User: The target is cyclic pyranopterin monophosphate synthase from Geobacillus kaustophilus.

Target sequence: MSSFTHFNEQGRAKMVDITHKEDTVRVAVAQTSVTVSREIYEKMTSNAIEKGDVLAVAQVAGVMAAKKTADLIPMCHPLMLKGVDIAFAWENDGEAHKLVITATVKTKGSTGVEMEALTAASVCALTVYDMCKALDKGMVIGPTYLVEKTGGKSGHYRRKTD

Starting minibinder: MKEFKSVKELREEYSKDYNIKLLLINGEKFAVLRSKDGQKSEVMPLEDVEISDDDEITVYEPV

This is the structural model for those sequences.
Amino acid sequence: MSSFTHFNEQGRAKMVDITHKEDTVRVAVAQTSVTVSREIYEKMTSNAIEKGDVLAVAQVAGVMAAKKTADLIPMCHPLMLKGVDIAFAWENDGEAHKLVITATVKTKGSTGVEMEALTAASVCALTVYDMCKALDKGMVIGPTYLVEKTGGKSGHYRRKTD
Amino acid sequence: MKEFKSVKELREEYSKDYNIKLLLINGEKFAVLRSKDGQKSEVMPLEDVEISDDDEITVYEPV
């Protein structure tokens, strides 16, 4: 068994063969963040109505991105998702305002959904950036990482917190 | 998730436990449902769902 599964014997890309894998419940949780200026933070958390609800639009974008992951990531299998949940939280540390974006994706299938969770979180962050960039092009997205996955024969993964 | 014929039916089903926002994004209609405790969220496409003149919907289109 090779250390890489997305390459054939000639060293060219291939999709991983999942023909014989059993359908199980699979869950993945991914997280990213957007660090924003104080001005953006105040506008997003107040009743200022200039741009409408940035987080609602970002949530739609993230959910749709999870469903389109196989169209974006060439070696991912198309999946029927059973749930996509997007949560937002603010972490404020003095002058820093960080919007934490958590995507939880569920399927019943033969492969995991970690790429769908990562894609959903990432596109949420990009949508926040896009809608706010007139005020601050210096927003920083990330880091982006898998927090947890469950299901399947590869077992449970949970990221250690440093 | 239950299919609905109208936004009124959607609100009757979900408004007790969820805040509901209606969005029109590039001609596509969505409901964003966020539980009032903030722990759950769902996005529901509204393709064949009636939206009345009384419903507030936020419109987003490219510039």

All structures and changes in binding discussed here are computed, not measured. What does V43H do in the first round?

Reply: It scores level with the start, which remains the working design. The edit puts a polar ring in place of a small hydrophobic side chain on the binder's third strand, but neither version has a reliable placement on the target.

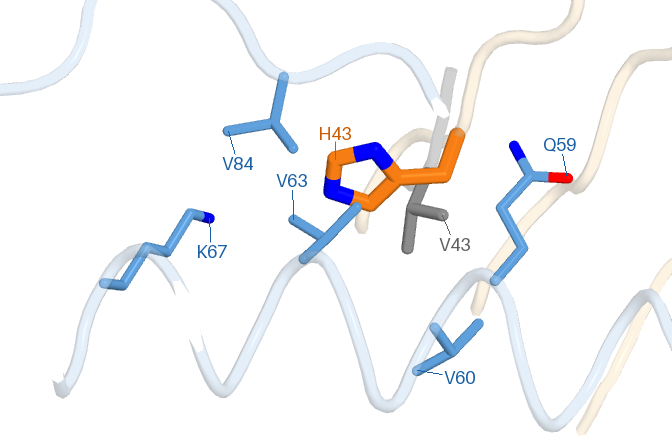
V43H, with the old side chain in gray, the new one in orange, and target Gln59, Val60, Val63, Lys67 and Val84 in blue. The close-ups each come from a single predicted structure, whose polar contacts are dashed; the text follows the consensus of the predictions, so the two can differ.

User: What about R34W with K40Y?

Reply: The predicted effect is neutral, and neither edit is kept. Aromatic rings replace positive charges on the binder's second and third strands, yet the added surface brings no settled binding mode.

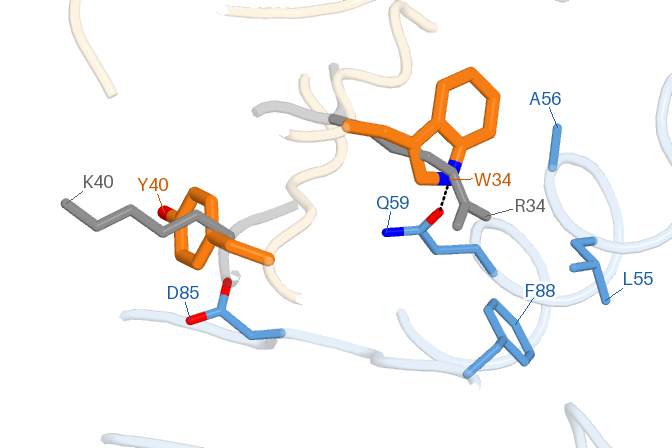
R34W and K40Y, with target Leu55, Ala56, Gln59, Asp85 and Phe88.

User: How does L33S fare?

Reply: It scores below the working design and is dropped. Trading leucine for a small polar serine might weaken the fold around the second strand, though there are no dependable contacts to explain the result.

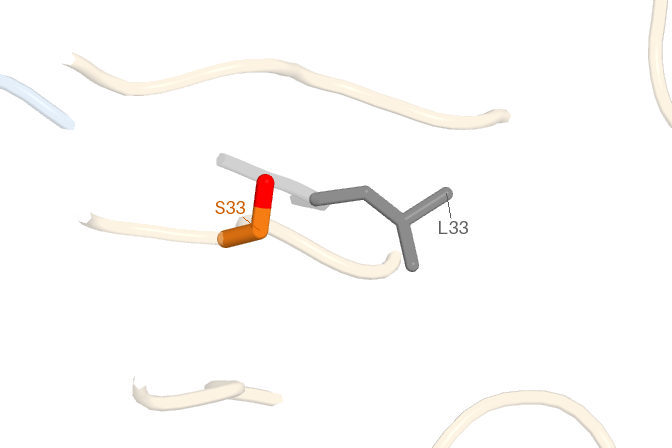
L33S, with no target residue near enough to draw.

User: And K40H together with Y60F?

Reply: The pair is computed to be unfavorable, so the start stays. The binder's third strand gives up a lysine and its fourth a tyrosine hydroxyl. With the docking still uncertain, neither loss can be singled out.

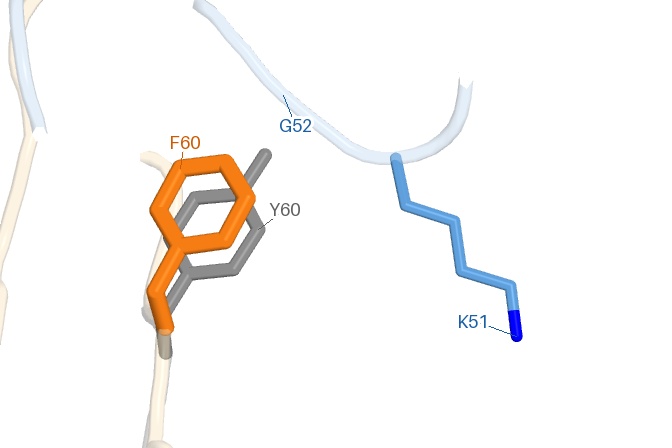
Y60F near target Lys51 and Gly52, with the old binder laid onto the new pose.

User: What comes of K21R and S41T?

Reply: The result is inferior by the score and is set aside. Both edits are conservative, keeping a positive charge on the first strand and a hydroxyl on the third, and the modelled complex is too uncertain to show a cause.

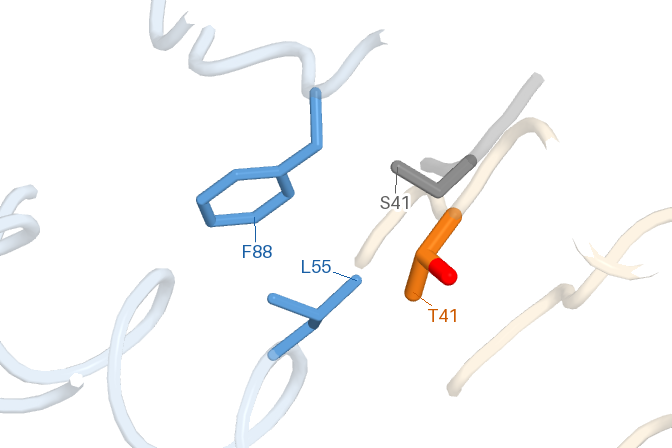
S41T near target Leu55 and Phe88, with the old binder superimposed on the new pose.

User: What does Q39K do?

Reply: It scores about the same as the working design and is not adopted. A binder loop gains a positive charge, while the binder's position on the target remains unresolved.

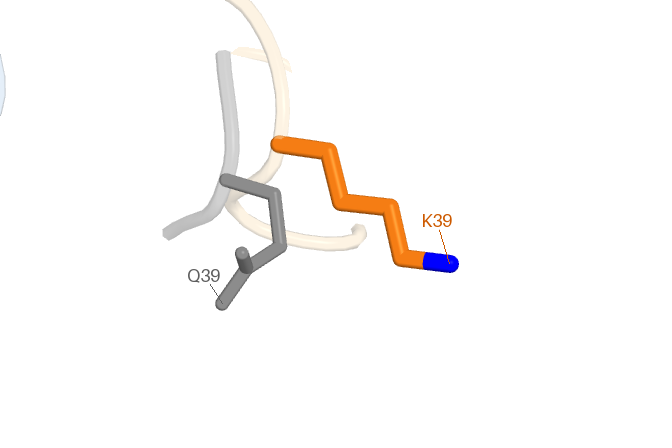
Q39K, with no target residue within drawing range.

User: How about I25A with M44I?

Reply: The predicted effect is negative, and the pair is discarded. The first strand loses hydrophobic bulk, and the third swaps a flexible side chain for a branched one. No trustworthy interface emerges to tell their effects apart.

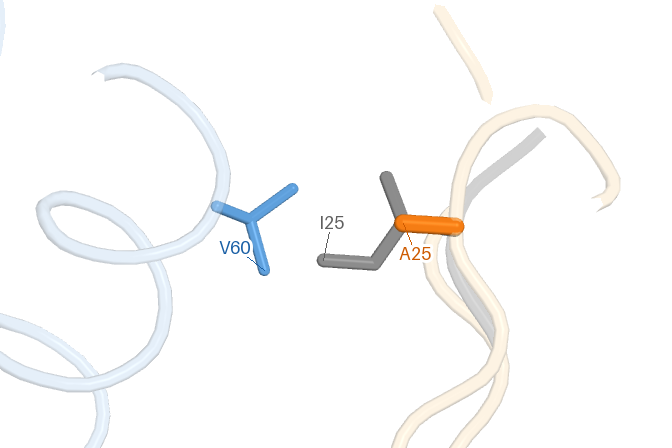
I25A near target Val60, with the old binder overlaid on the new pose.

User: What happens with L23V?

Reply: This edit is computed to be unfavorable, leaving the start as the working design. Valine shortens a hydrophobic side chain on the first strand, but neither version docks clearly enough to reveal a lost contact.

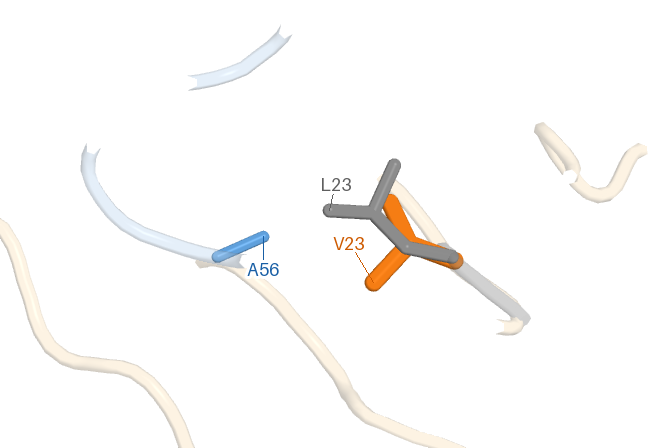
L23V near target Ala56, with the old binder laid onto the new pose.

User: The next round pairs P45E with V63R. How does it go?

Reply: The predicted effect is positive, and this becomes the working design. The binder now takes a definite position. On its third strand, Glu45 lies against target Met64 and forms a salt bridge with target Lys67, both in a helix. At the binder's tail, Arg63 pairs with target Asp130, although it also comes near the like charge of target Lys133.

Charge pairing may help to locate the binder, and removing proline may make the strand more regular. Since the edits arrive together, neither can take the credit alone.

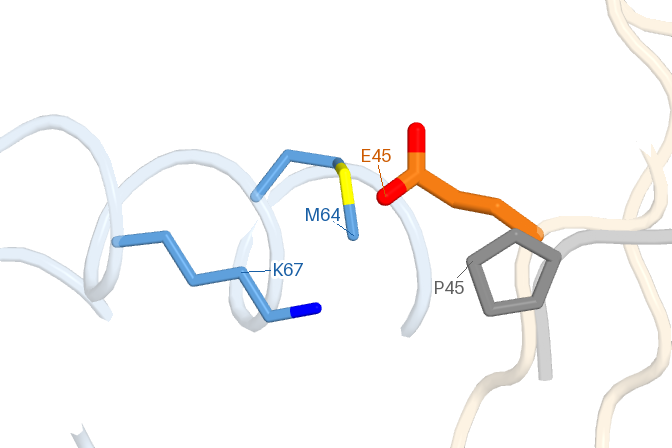
P45E, with target Met64 and Lys67.

User: What does L23V do on this background?

Reply: It scores below the working design again, so leucine stays. Binder Leu23 rests against Ala56 and Val57 of the target helix, whereas with valine the binder loses its reliable placement. Leucine's extra reach probably matters for meeting these small hydrophobic side chains.

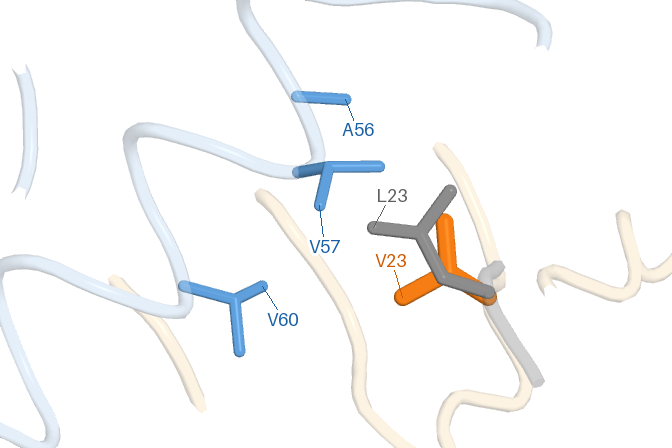
L23V, with target Ala56, Val57 and Val60.

User: And Q39K combined with T58E?

Reply: The combination is superior by the score, and both edits are carried forward. Before and after, binder loop position 39 only grazes target Asp85, and position 58 on the fourth strand only grazes target Asp53, so the local contacts explain little.

Elsewhere, binder Tyr60 gains packing against target Gly52 and a hydrogen bond to the backbone of Asp53, while the backbone of binder Ser41 loses a hydrogen bond to target Asp85. A closer fit at Tyr60 may contribute. The earlier neutral result for Q39K comes from a binder with no settled position, so it does not isolate T58E here.

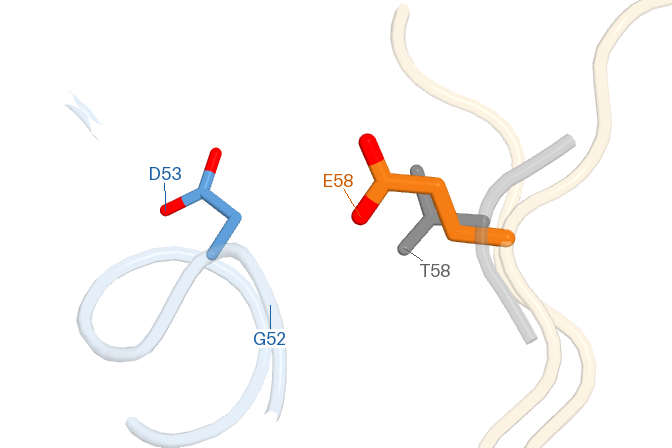
T58E, with target Gly52 and Asp53.

User: What about L33T and Y60H?

Reply: They are computed to be neutral and are not kept. On the second strand, binder Leu33 brushes target Gln59, while threonine makes no lasting contact. Binder Tyr60 lies against target Gly52, Val57 and Met131 and bonds to the backbone of Asp53; histidine keeps the Val57 contact and bonds to the backbone of target Lys51 instead.

Binder Arg34 takes over the salt bridge to target Asp53 from binder Lys21 and gives up its hydrogen bond to target Gln59. These and other rearrangements appear to balance out.

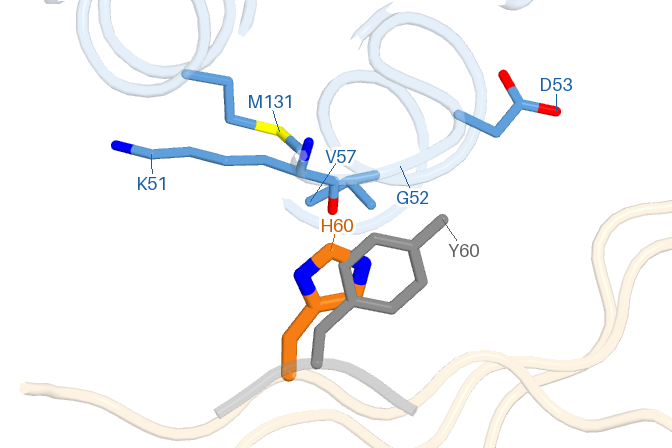
Y60H, with target Lys51, Gly52, Asp53, Val57 and Met131.

User: How do V32T and E45F fare?

Reply: They score far below the working design and are rejected. Beforehand, binder Val32 on the second strand sits lightly against target Ala56, Gln59 and Val60, and binder Glu45 meets target Met64 and Lys67. Afterward, the binder has no dependable placement. Phenylalanine cannot form the salt bridge, and threonine brings a hydroxyl to a largely hydrophobic patch, so either or both could be responsible.

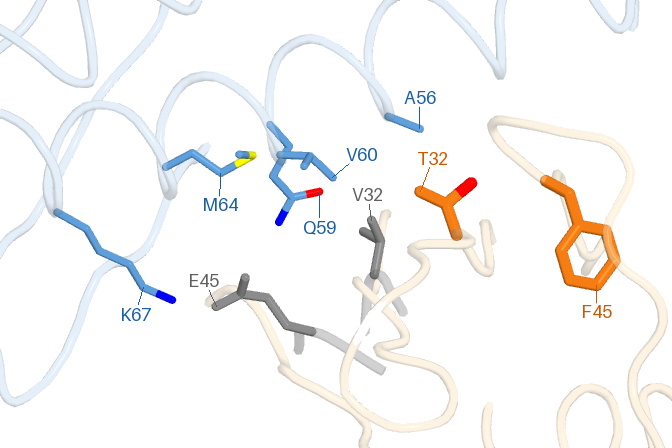
V32T and E45F, with target Ala56, Gln59, Val60, Met64 and Lys67.

User: What is the effect of E42L?

Reply: The predicted effect is negligible, so Glu42 stays. Either side chain at this third-strand position makes only glancing contact with target Gln59. Binder Ile25 gains contact with target Val57 and binder Arg63 regains its salt bridge to target Asp130, perhaps offset by the loss of binder Ser41's hydrogen bond to the backbone of target Ile86.

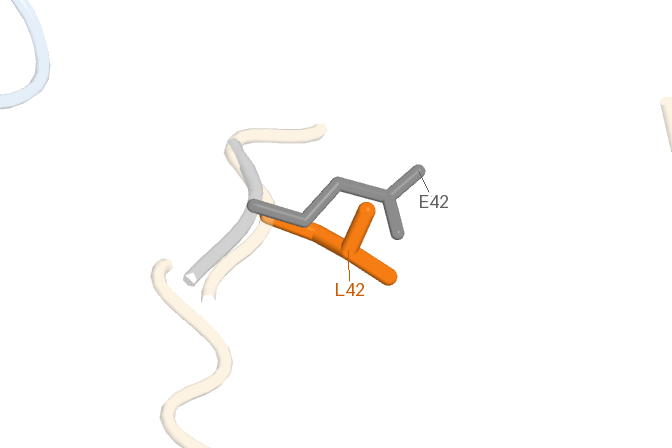
E42L, with no target residue close enough to show.

User: And K21N?

Reply: It is inferior by the score and is dropped. Binder Lys21, on the first strand, lies along target Asp53 and forms a salt bridge with it. The shorter, neutral asparagine only skims target Gly52 and Ala56.

Binder Ile25 and Val32 gain some packing, but binder Phe30 loses target Met64, and binder Tyr60 loses its contacts with target Gly52 and Asp53. A long, positive side chain seems to help hold the binder against this acidic loop.

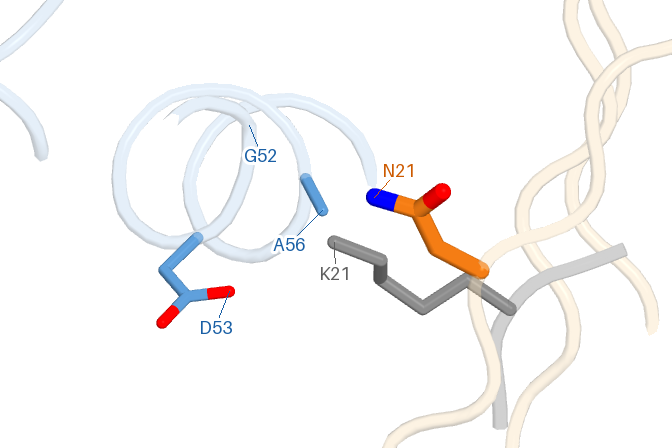
K21N, with target Gly52, Asp53 and Ala56.

User: What does R34L give?

Reply: The edit is computed to be unfavorable, and arginine is retained. From the second strand, binder Arg34 donates a hydrogen bond to target Gln59. Leucine's side chain cannot do that and finds no stable partner. The bond from binder Ser41 to the backbone of target Ile86 also disappears, as does the salt bridge from binder Glu45 to target Lys67, suggesting that arginine steadies the wider polar network.

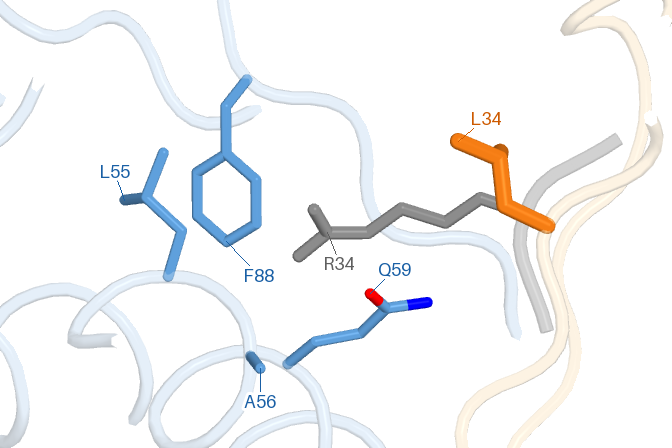
R34L, with target Leu55, Ala56, Gln59 and Phe88.

User: What about M44I on its own?

Reply: It scores far above the working design and is adopted. Neither methionine nor isoleucine at this third-strand position keeps any regular contact with the target. However, binder Val32 now settles against target Ala56 and Gln59, and the backbone of binder Leu33 gains a hydrogen bond to that glutamine, while binder Ser41 loses one to it.

Isoleucine's branched side chain favors strands, so it may firm up the sheet that presents the contacting residues. The earlier loss with I25A could reflect that partner edit or the different background.

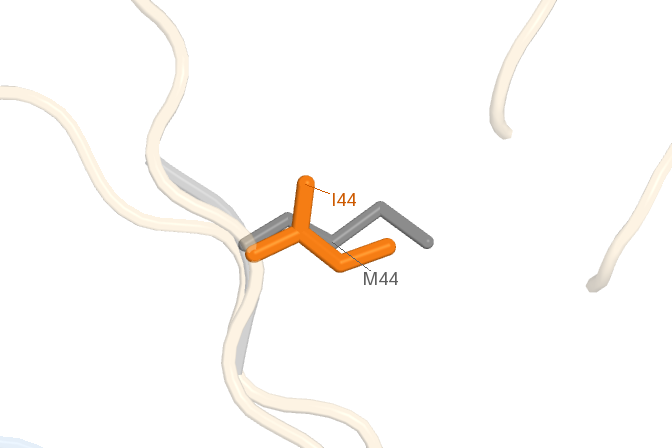
M44I, with no target residue near enough to appear.

User: How does L24K fare?

Reply: Its predicted effect is positive, and it joins the working design. Neither residue at this first-strand position engages the target consistently, so contacts do not explain the gain. Lysine may suit the binder's surface better if the site is exposed to water.

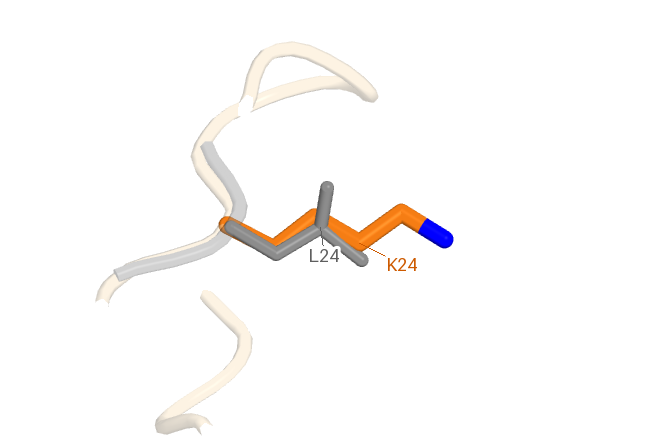
L24K, with no target residue in drawing range.

User: Which design is best overall, and what does this target want from a binder?

Reply: The best carries L24K, Q39K, M44I, P45E, T58E and V63R. It scores far above the start and has a confidently predicted interface.

Final sequence: MKEFKSVKELREEYSKDYNIKLLKINGEKFAVLRSKDGKKSEVIELEDVEISDDDEIEVYEPR

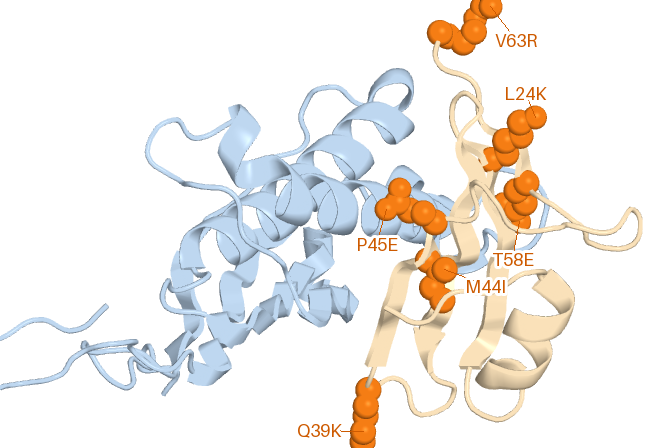
The final complex, with the target in pale blue, the binder in pale orange, and side chains that differ from the start as orange spheres.

The predictions favor a sheet that lays hydrophobic side chains along the target helix. Binder Leu23 covers target Ala56 and Val57, binder Ile25 and Phe30 meet target Val60, and Phe30 also reaches target Met64. Binder Val32 fits against target Ala56 and Gln59, and binder Val43 against target Gln59, Val60 and Val63.

Around that patch, they favor complementary polar groups: a long positive side chain at binder position 21 for target Asp53, and an acidic one at 45 for target Lys67. Target Gln59 takes hydrogen bonds from binder Arg34 and also bonds with the backbone of binder Leu33 and Glu42. Binder Ser41 bonds to the target strand at Asp85 and Ile86, while binder Tyr60 spans target Gly52, Val57 and Met131. Away from the contacts, isoleucine at binder position 44 and lysine at 24 are preferred.

The predictions argue against shortening binder Leu23, neutralizing Lys21, replacing Arg34 with leucine, or combining a polar residue at 32 with an aromatic one at 45. They favor keeping the hydrophobic center intact, with a matching charge at each end.